The target is a DUF861 domain-containing protein from Mycolicibacterium.

Target sequence: MNSLICMTTLLASANDVTFDLADYDSGNGIPPVKVGIQELEKVNSTTVGVWEVHPGVLVGVPDTEEVFIVISGDATITSAGDAEPIVVGPGSVIRLKVGQETRWDVRETVRKFWVHA

Starting minibinder sequence: QTKMKREVEKIKEEIDKYGPKPDKKVRKAYIVLMAGQGPSEKRLKNLQDAMKEFKKKEAKKQNQ

In silico complex, binder last:
Amino acid sequence: MNSLICMTTLLASANDVTFDLADYDSGNGIPPVKVGIQELEKVNSTTVGVWEVHPGVLVGVPDTEEVFIVISGDATITSAGDAEPIVVGPGSVIRLKVGQETRWDVRETVRKFWVHA
Amino acid sequence: QTKMKREVEKIKEEIDKYGPKPDKKVRKAYIVLMAGQGPSEKRLKNLQDAMKEFKKKEAKKQNQ
């Protein structure tokens, strides 16, 4: 009967999460940017958490299915194969394309809540 | 891919269960592995190596 007794759990106040930051090196002469990440919970095979990137450029190739919502910040996302870049800010909901190189041009520190499948 | 995901989960569990708080090198390598868009074999190896060095230092403290 544990499920009938379980209480709602507050995992975090996403705006208030603090990060231990590291320098992420995108390579190819791109200066490192500060990033942070915290996994908040695992629901079956899905994980959720928060991520933060400070102003600069981050380039990578997503290898997991991800949907996220931007909590705060301002950036432009450019994915290989897309016709146009996407400007993101608070409330933007984005699905990242697995296997396609993706560039973030971060103008104001972006914080996002992410879901990985 | 699947092997990589398993190894990443394995080191996450190891770090969570290890008694001493990980040093700065381990914490930074973990962040870089997890915060990038897609883990790589190089970033995973860097974390594994950092954890190995940390455990070595902790074992040395016990023997002093």

None of these binders has been made or assayed, and all structures and effects on binding are computed predictions.

## Step 1: G38Q

G38Q is predicted to be neutral. The binder's loop glycine only grazes target V61, P62 and D63, whereas glutamine rests against V61 and forms a backbone hydrogen bond with it. Binder Q37 loses its own bond to V61, however, and binder K28 loses its links to target D20 and L21, so gains and losses may cancel. The parent sequence is unchanged.

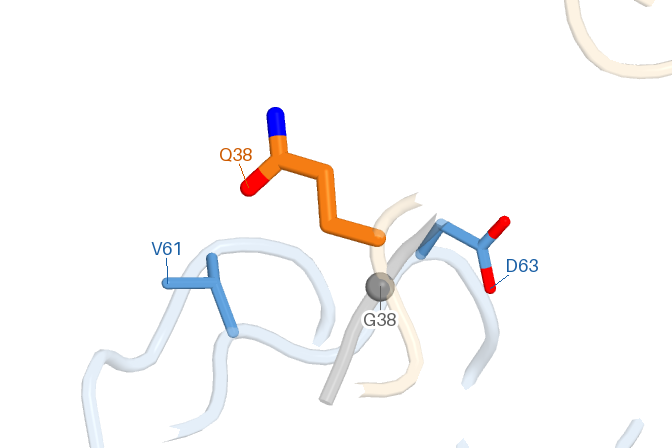
G38Q beside target V61 and D63, with the old side chain gray, the new one orange and target residues blue. Throughout, dashed lines are the polar contacts of just the one model drawn; the text goes by what most predictions agree on, which may be fewer bonds.

## Step 2: I31Y, G36S and Q37D

Together, I31Y, G36S and Q37D give a large predicted loss. In the parent, binder I31 on helix 2 lies against target D20, A22 and V35, while binder Q37 lines target L58, G60 and P62. The variant cannot be placed reliably on the target. Tyrosine may be too bulky, or the loop substitutions may disturb the turn, but the effects cannot be separated.

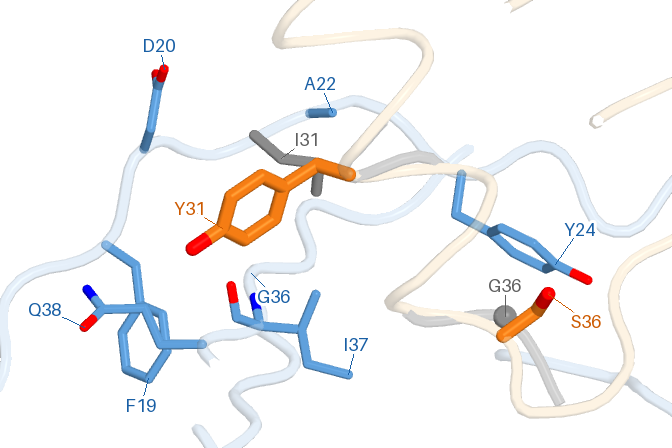
I31Y and G36S overlaid on the parent's pose, near target D20, A22, Y24 and I37.

## Step 3: A35W

A35W is expected to hurt severely. Binder A35, on helix 2, sits against target V35 and I37, and its backbone hydrogen-bonds to target W51. No dependable complex emerges with tryptophan, which suggests that this close approach leaves no room for a large ring.

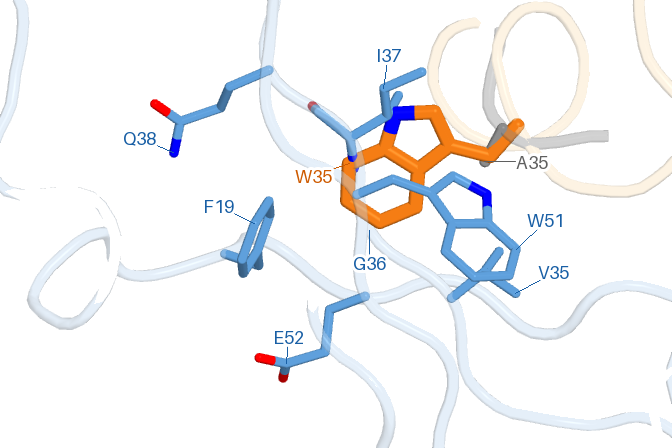
A35W overlaid on the parent's pose, among target V35, I37 and W51.

## Step 4: K5L, R27M and I31H

The combination of K5L, R27M and I31H is predicted to be strongly deleterious. Binder K5 is peripheral, but R27 forms a salt bridge with target D20 that methionine cannot reproduce, and histidine brings a polar ring to target A22 and V35. Either change could explain why the binding mode becomes uncertain.

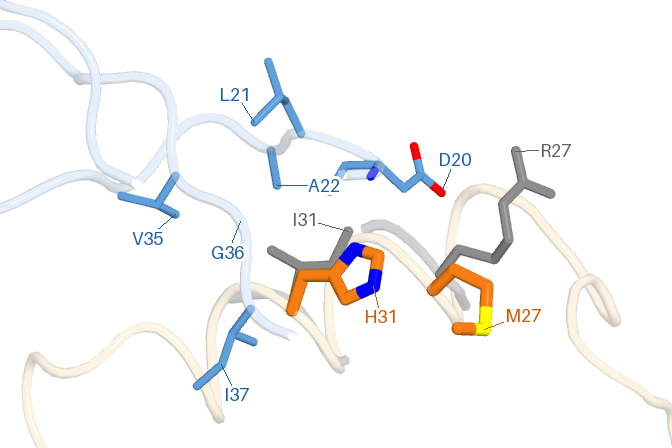
I31H and R27M overlaid on the parent's pose, near target D20, A22 and V35.

## Step 5: P39K

P39K brings a large predicted gain. Proline in the binder's loop simply leans on target D63. Lysine forms a salt bridge with that aspartate and also hydrogen-bonds to it through the backbone, and this polar pairing probably underlies the gain. Elsewhere, binder V32 meets target Y24 and binder R43 bonds to the backbone of target D25, although the bridge from binder K28 to target D20 disappears. This variant becomes the parent sequence.

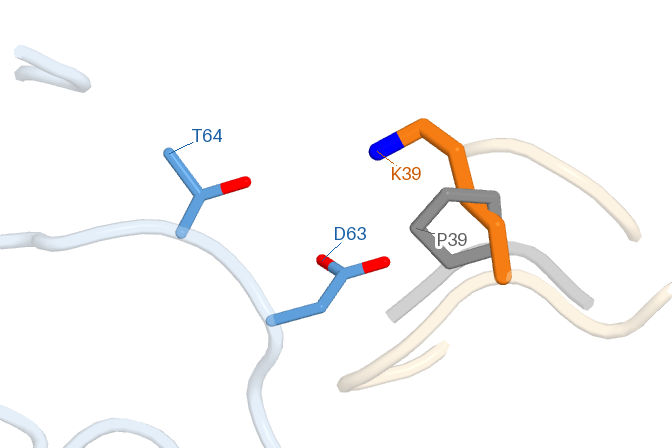
P39K beside target D63 and T64.

## Step 6: R43Y

R43Y is expected to hurt greatly. From helix 3, binder R43 lies along target Y24 and hydrogen-bonds both to it and to the backbone of target D25. The tyrosine variant has no reliable placement, perhaps because a rigid ring cannot follow the path of the flexible arginine.

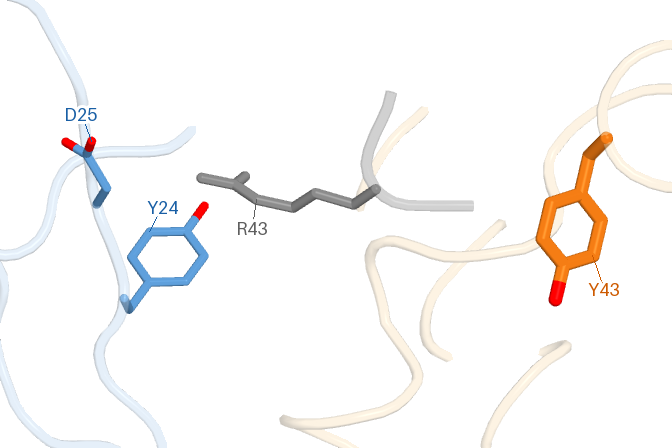
R43Y overlaid on the parent's pose, next to target Y24 and D25.

## Step 7: V32I, Q37D and R43Q

A large predicted loss follows V32I, Q37D and R43Q. These edits alter both binder residues that rest on target Y24 and bring a negative charge close to target D63. Repulsion or a poorer fit around Y24 is plausible, but without a trustworthy model of the complex, neither can be singled out.

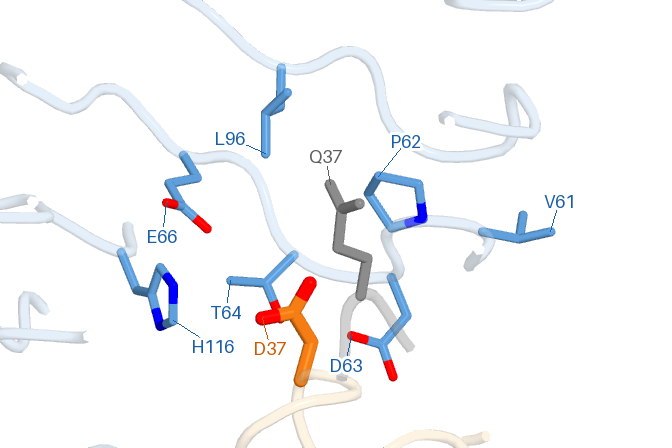
Q37D overlaid on the parent's pose, near target V61, P62, D63 and E66.

## Step 8: R43Q

On its own, R43Q is predicted to be deleterious. Glutamine only brushes target Y24 and keeps none of the arginine's hydrogen bonds to Y24 or D25, a likely cause of the decline. The effect is milder than in step 7, implying that V32I, Q37D or both added to that loss.

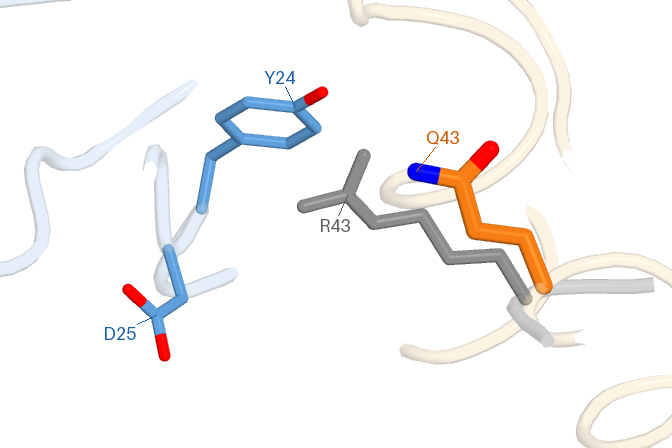
R43Q beside target Y24 and D25.

## Step 9: I31T

I31T is predicted to be beneficial. Threonine preserves the isoleucine's contact with target A22 and V35 and adds a hydrogen bond to the backbone of target D20, against which binder R27 now also settles. A compact, branched side chain with a hydroxyl appears to suit this boundary between nonpolar and polar surface. The edit joins P39K in the parent sequence.

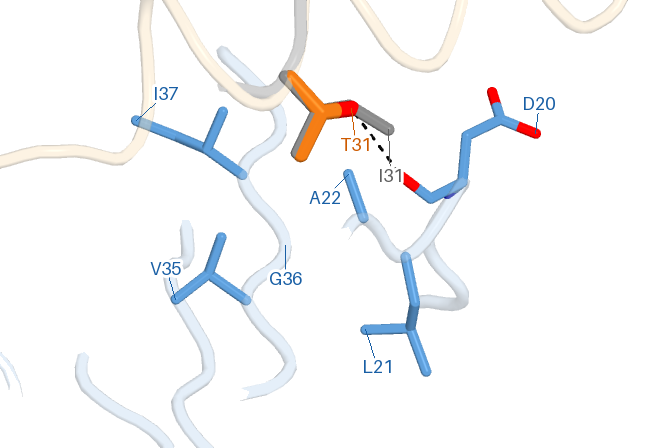
I31T near target D20, A22 and V35.

## Step 10: M34A

M34A produces a large predicted loss. Binder M34, on helix 2, has only slight contact with target I37 in the current parent, and alanine actually sits against I37, so the local contacts do not explain the result. Farther away, binder K12 loses its salt bridge with target E39, and binder Q37 its hydrogen bond to target W104. Methionine may help hold the binder's helices in position.

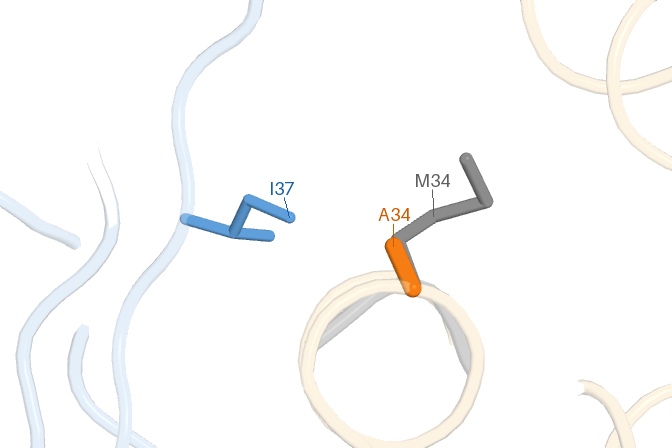
M34A beside target I37.

## Step 11: R27L, V32N and R43W

R27L, V32N and R43W are jointly expected to hurt a great deal. Leucine cannot form a salt bridge with target D20, asparagine replaces a nonpolar neighbor of target Y24, and tryptophan displaces the arginine that bonds to target Y24 and D25. The resulting binding mode is uncertain, and any of these changes could contribute.

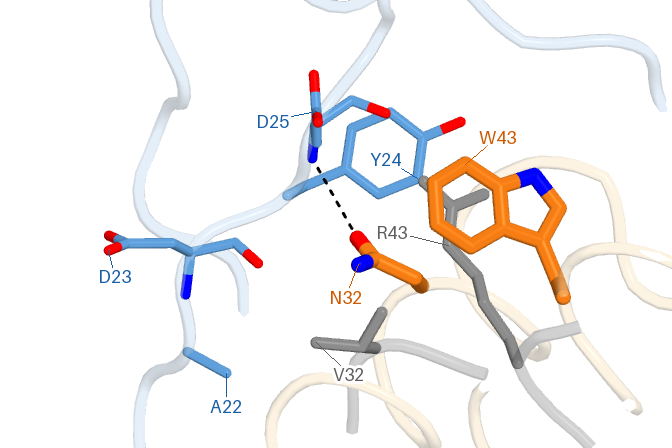
V32N and R43W near target A22, D23, Y24 and D25.

## Step 12: R43E

R43E is predicted to be neutral. Despite the reversed charge, glutamate retains a hydrogen bond to target Y24, though the bond to target D25 is lost, as are binder Q37's contacts with target T102 and W104. Positive charge therefore seems dispensable here. The bond to Y24, which glutamine failed to make, may matter more. The parent sequence keeps R43.

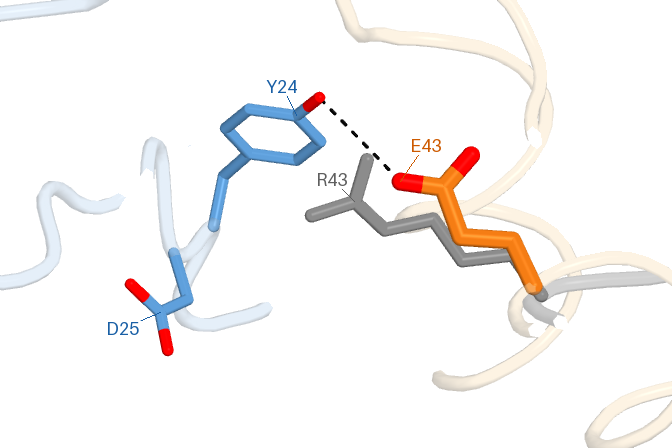
R43E beside target Y24 and D25.

## Step 13: Q37G, G38Q and N46D

Q37G, G38Q and N46D together yield a predicted gain. Glycine gives up binder Q37's contacts with target L58, G60, T102 and W104, while binder G36 and the new Q38 both form backbone hydrogen bonds with target V61. Binder K39 loses its backbone bond to target D63 but lies closer against it, and binder T31 loses its bond to target D20. Binder position 46, on helix 3, makes no lasting target contact before or after.

A more flexible loop may pair better with V61, but no single edit can be credited, and G38Q alone was neutral in the starting sequence. All three edits pass into the parent sequence.

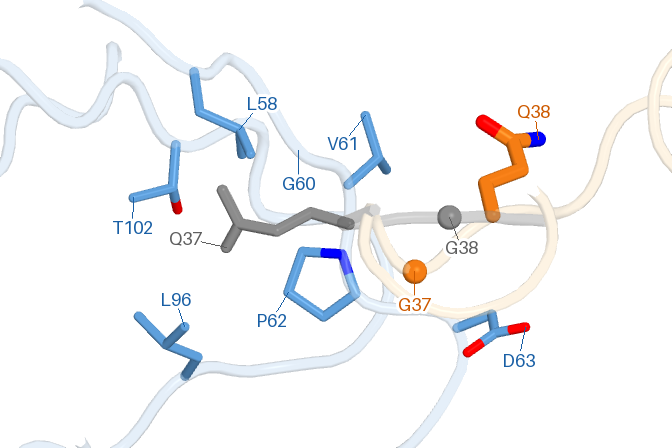
Q37G and G38Q along target L58, G60, V61, P62 and D63.

## Step 14: K17S, S40T and Q62N

The set K17S, S40T and Q62N is predicted to be strongly deleterious. None of these binder positions, in helix 1, the loop and helix 3 respectively, touches the target consistently in either version. Binder K39 no longer lies as closely against target D63, but the contacts hardly account for so large an effect.

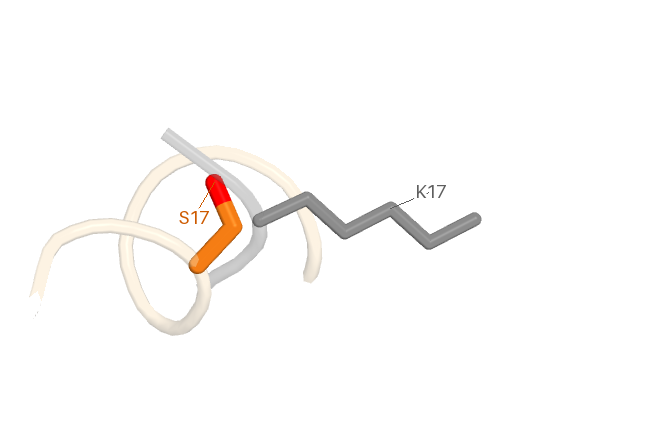
K17S, with no target residue near enough to be drawn.

## Step 15: Q62N

Q62N alone is predicted to be neutral. Neither amide engages the target from this position near the binder's C-terminus. The previous loss therefore probably involves K17S, S40T or an interplay among the edits. The parent sequence retains Q62.

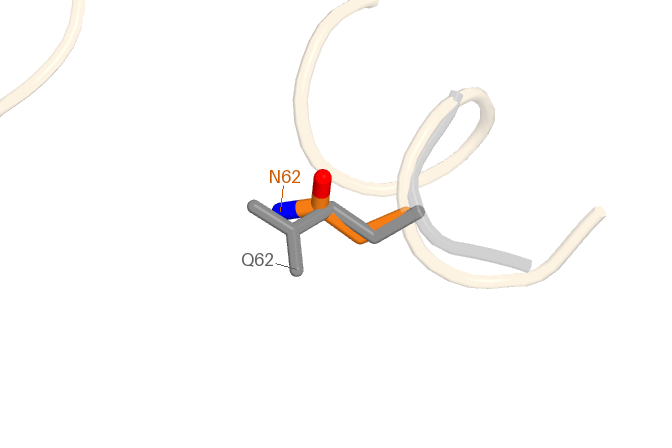
Q62N, with no target residue near enough to be drawn.

## Step 16: T31I, G37Y and R43W

T31I, G37Y and R43W lead to a large predicted loss. Isoleucine restores the less favored residue opposite target A22 and V35, tyrosine adds bulk to the loop beside target V61, and tryptophan removes the arginine's bonds to target Y24 and D25. No convincing complex is obtained. This agrees with the other variants carrying a ring at binder position 43, although it does not isolate that edit.

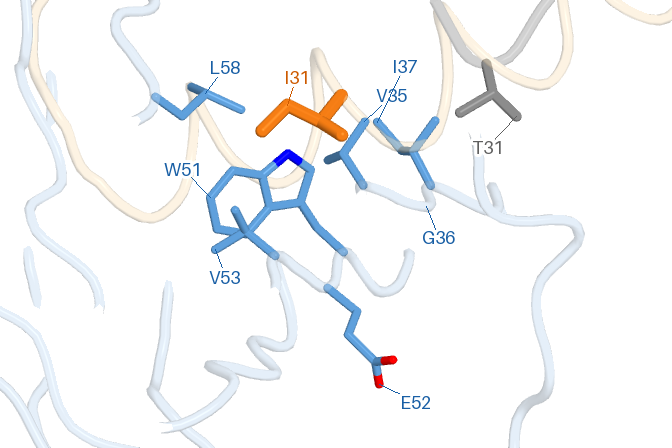
T31I overlaid on the parent's pose, near target V35, I37 and W51.

## Final design and target preferences

The best design is that of step 13, carrying I31T, Q37G, G38Q, P39K and N46D. It shows a large predicted gain over the starting sequence, and its interface is modelled with confidence.

Final sequence: QTKMKREVEKIKEEIDKYGPKPDKKVRKAYTVLMAGGQKSEKRLKDLQDAMKEFKKKEAKKQNQ

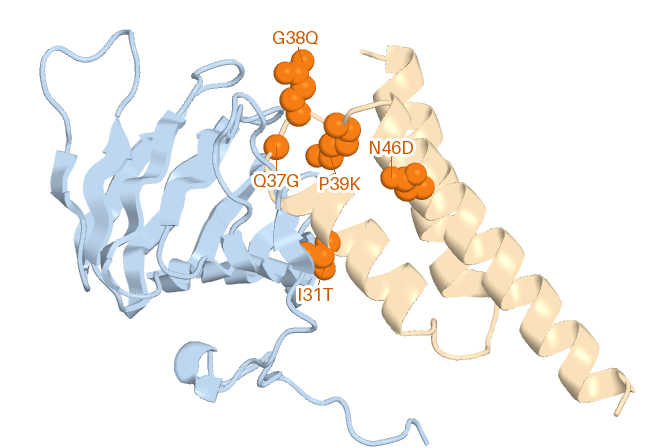
The final complex, with the target pale blue, the binder pale orange and side chains that differ from the start as orange spheres.

The predictions favor compact residues where binder helix 2 crosses target A22, V35 and I37: threonine at position 31 and alanine at 35, with methionine retained at 34. In the binder's loop, they favor glycines at 36 and 37 with glutamine at 38, an arrangement that pairs with the backbone of target V61. Lysine at 39, facing target D63, gives the largest predicted gain from a single edit. Binder position 43 appears to need a flexible side chain that hydrogen-bonds to target Y24, as arginine and glutamate do. Binder K12 and R27 supply salt bridges to target E39 and D20, although neither was varied alone.

The predictions disfavor tryptophan at binder position 35, alanine at 34, and tyrosine or glutamine at 43. Rings at 31, aspartate or tyrosine at 37, tryptophan at 43 and replacement of R27 also warrant caution, though they appear only in combined edits.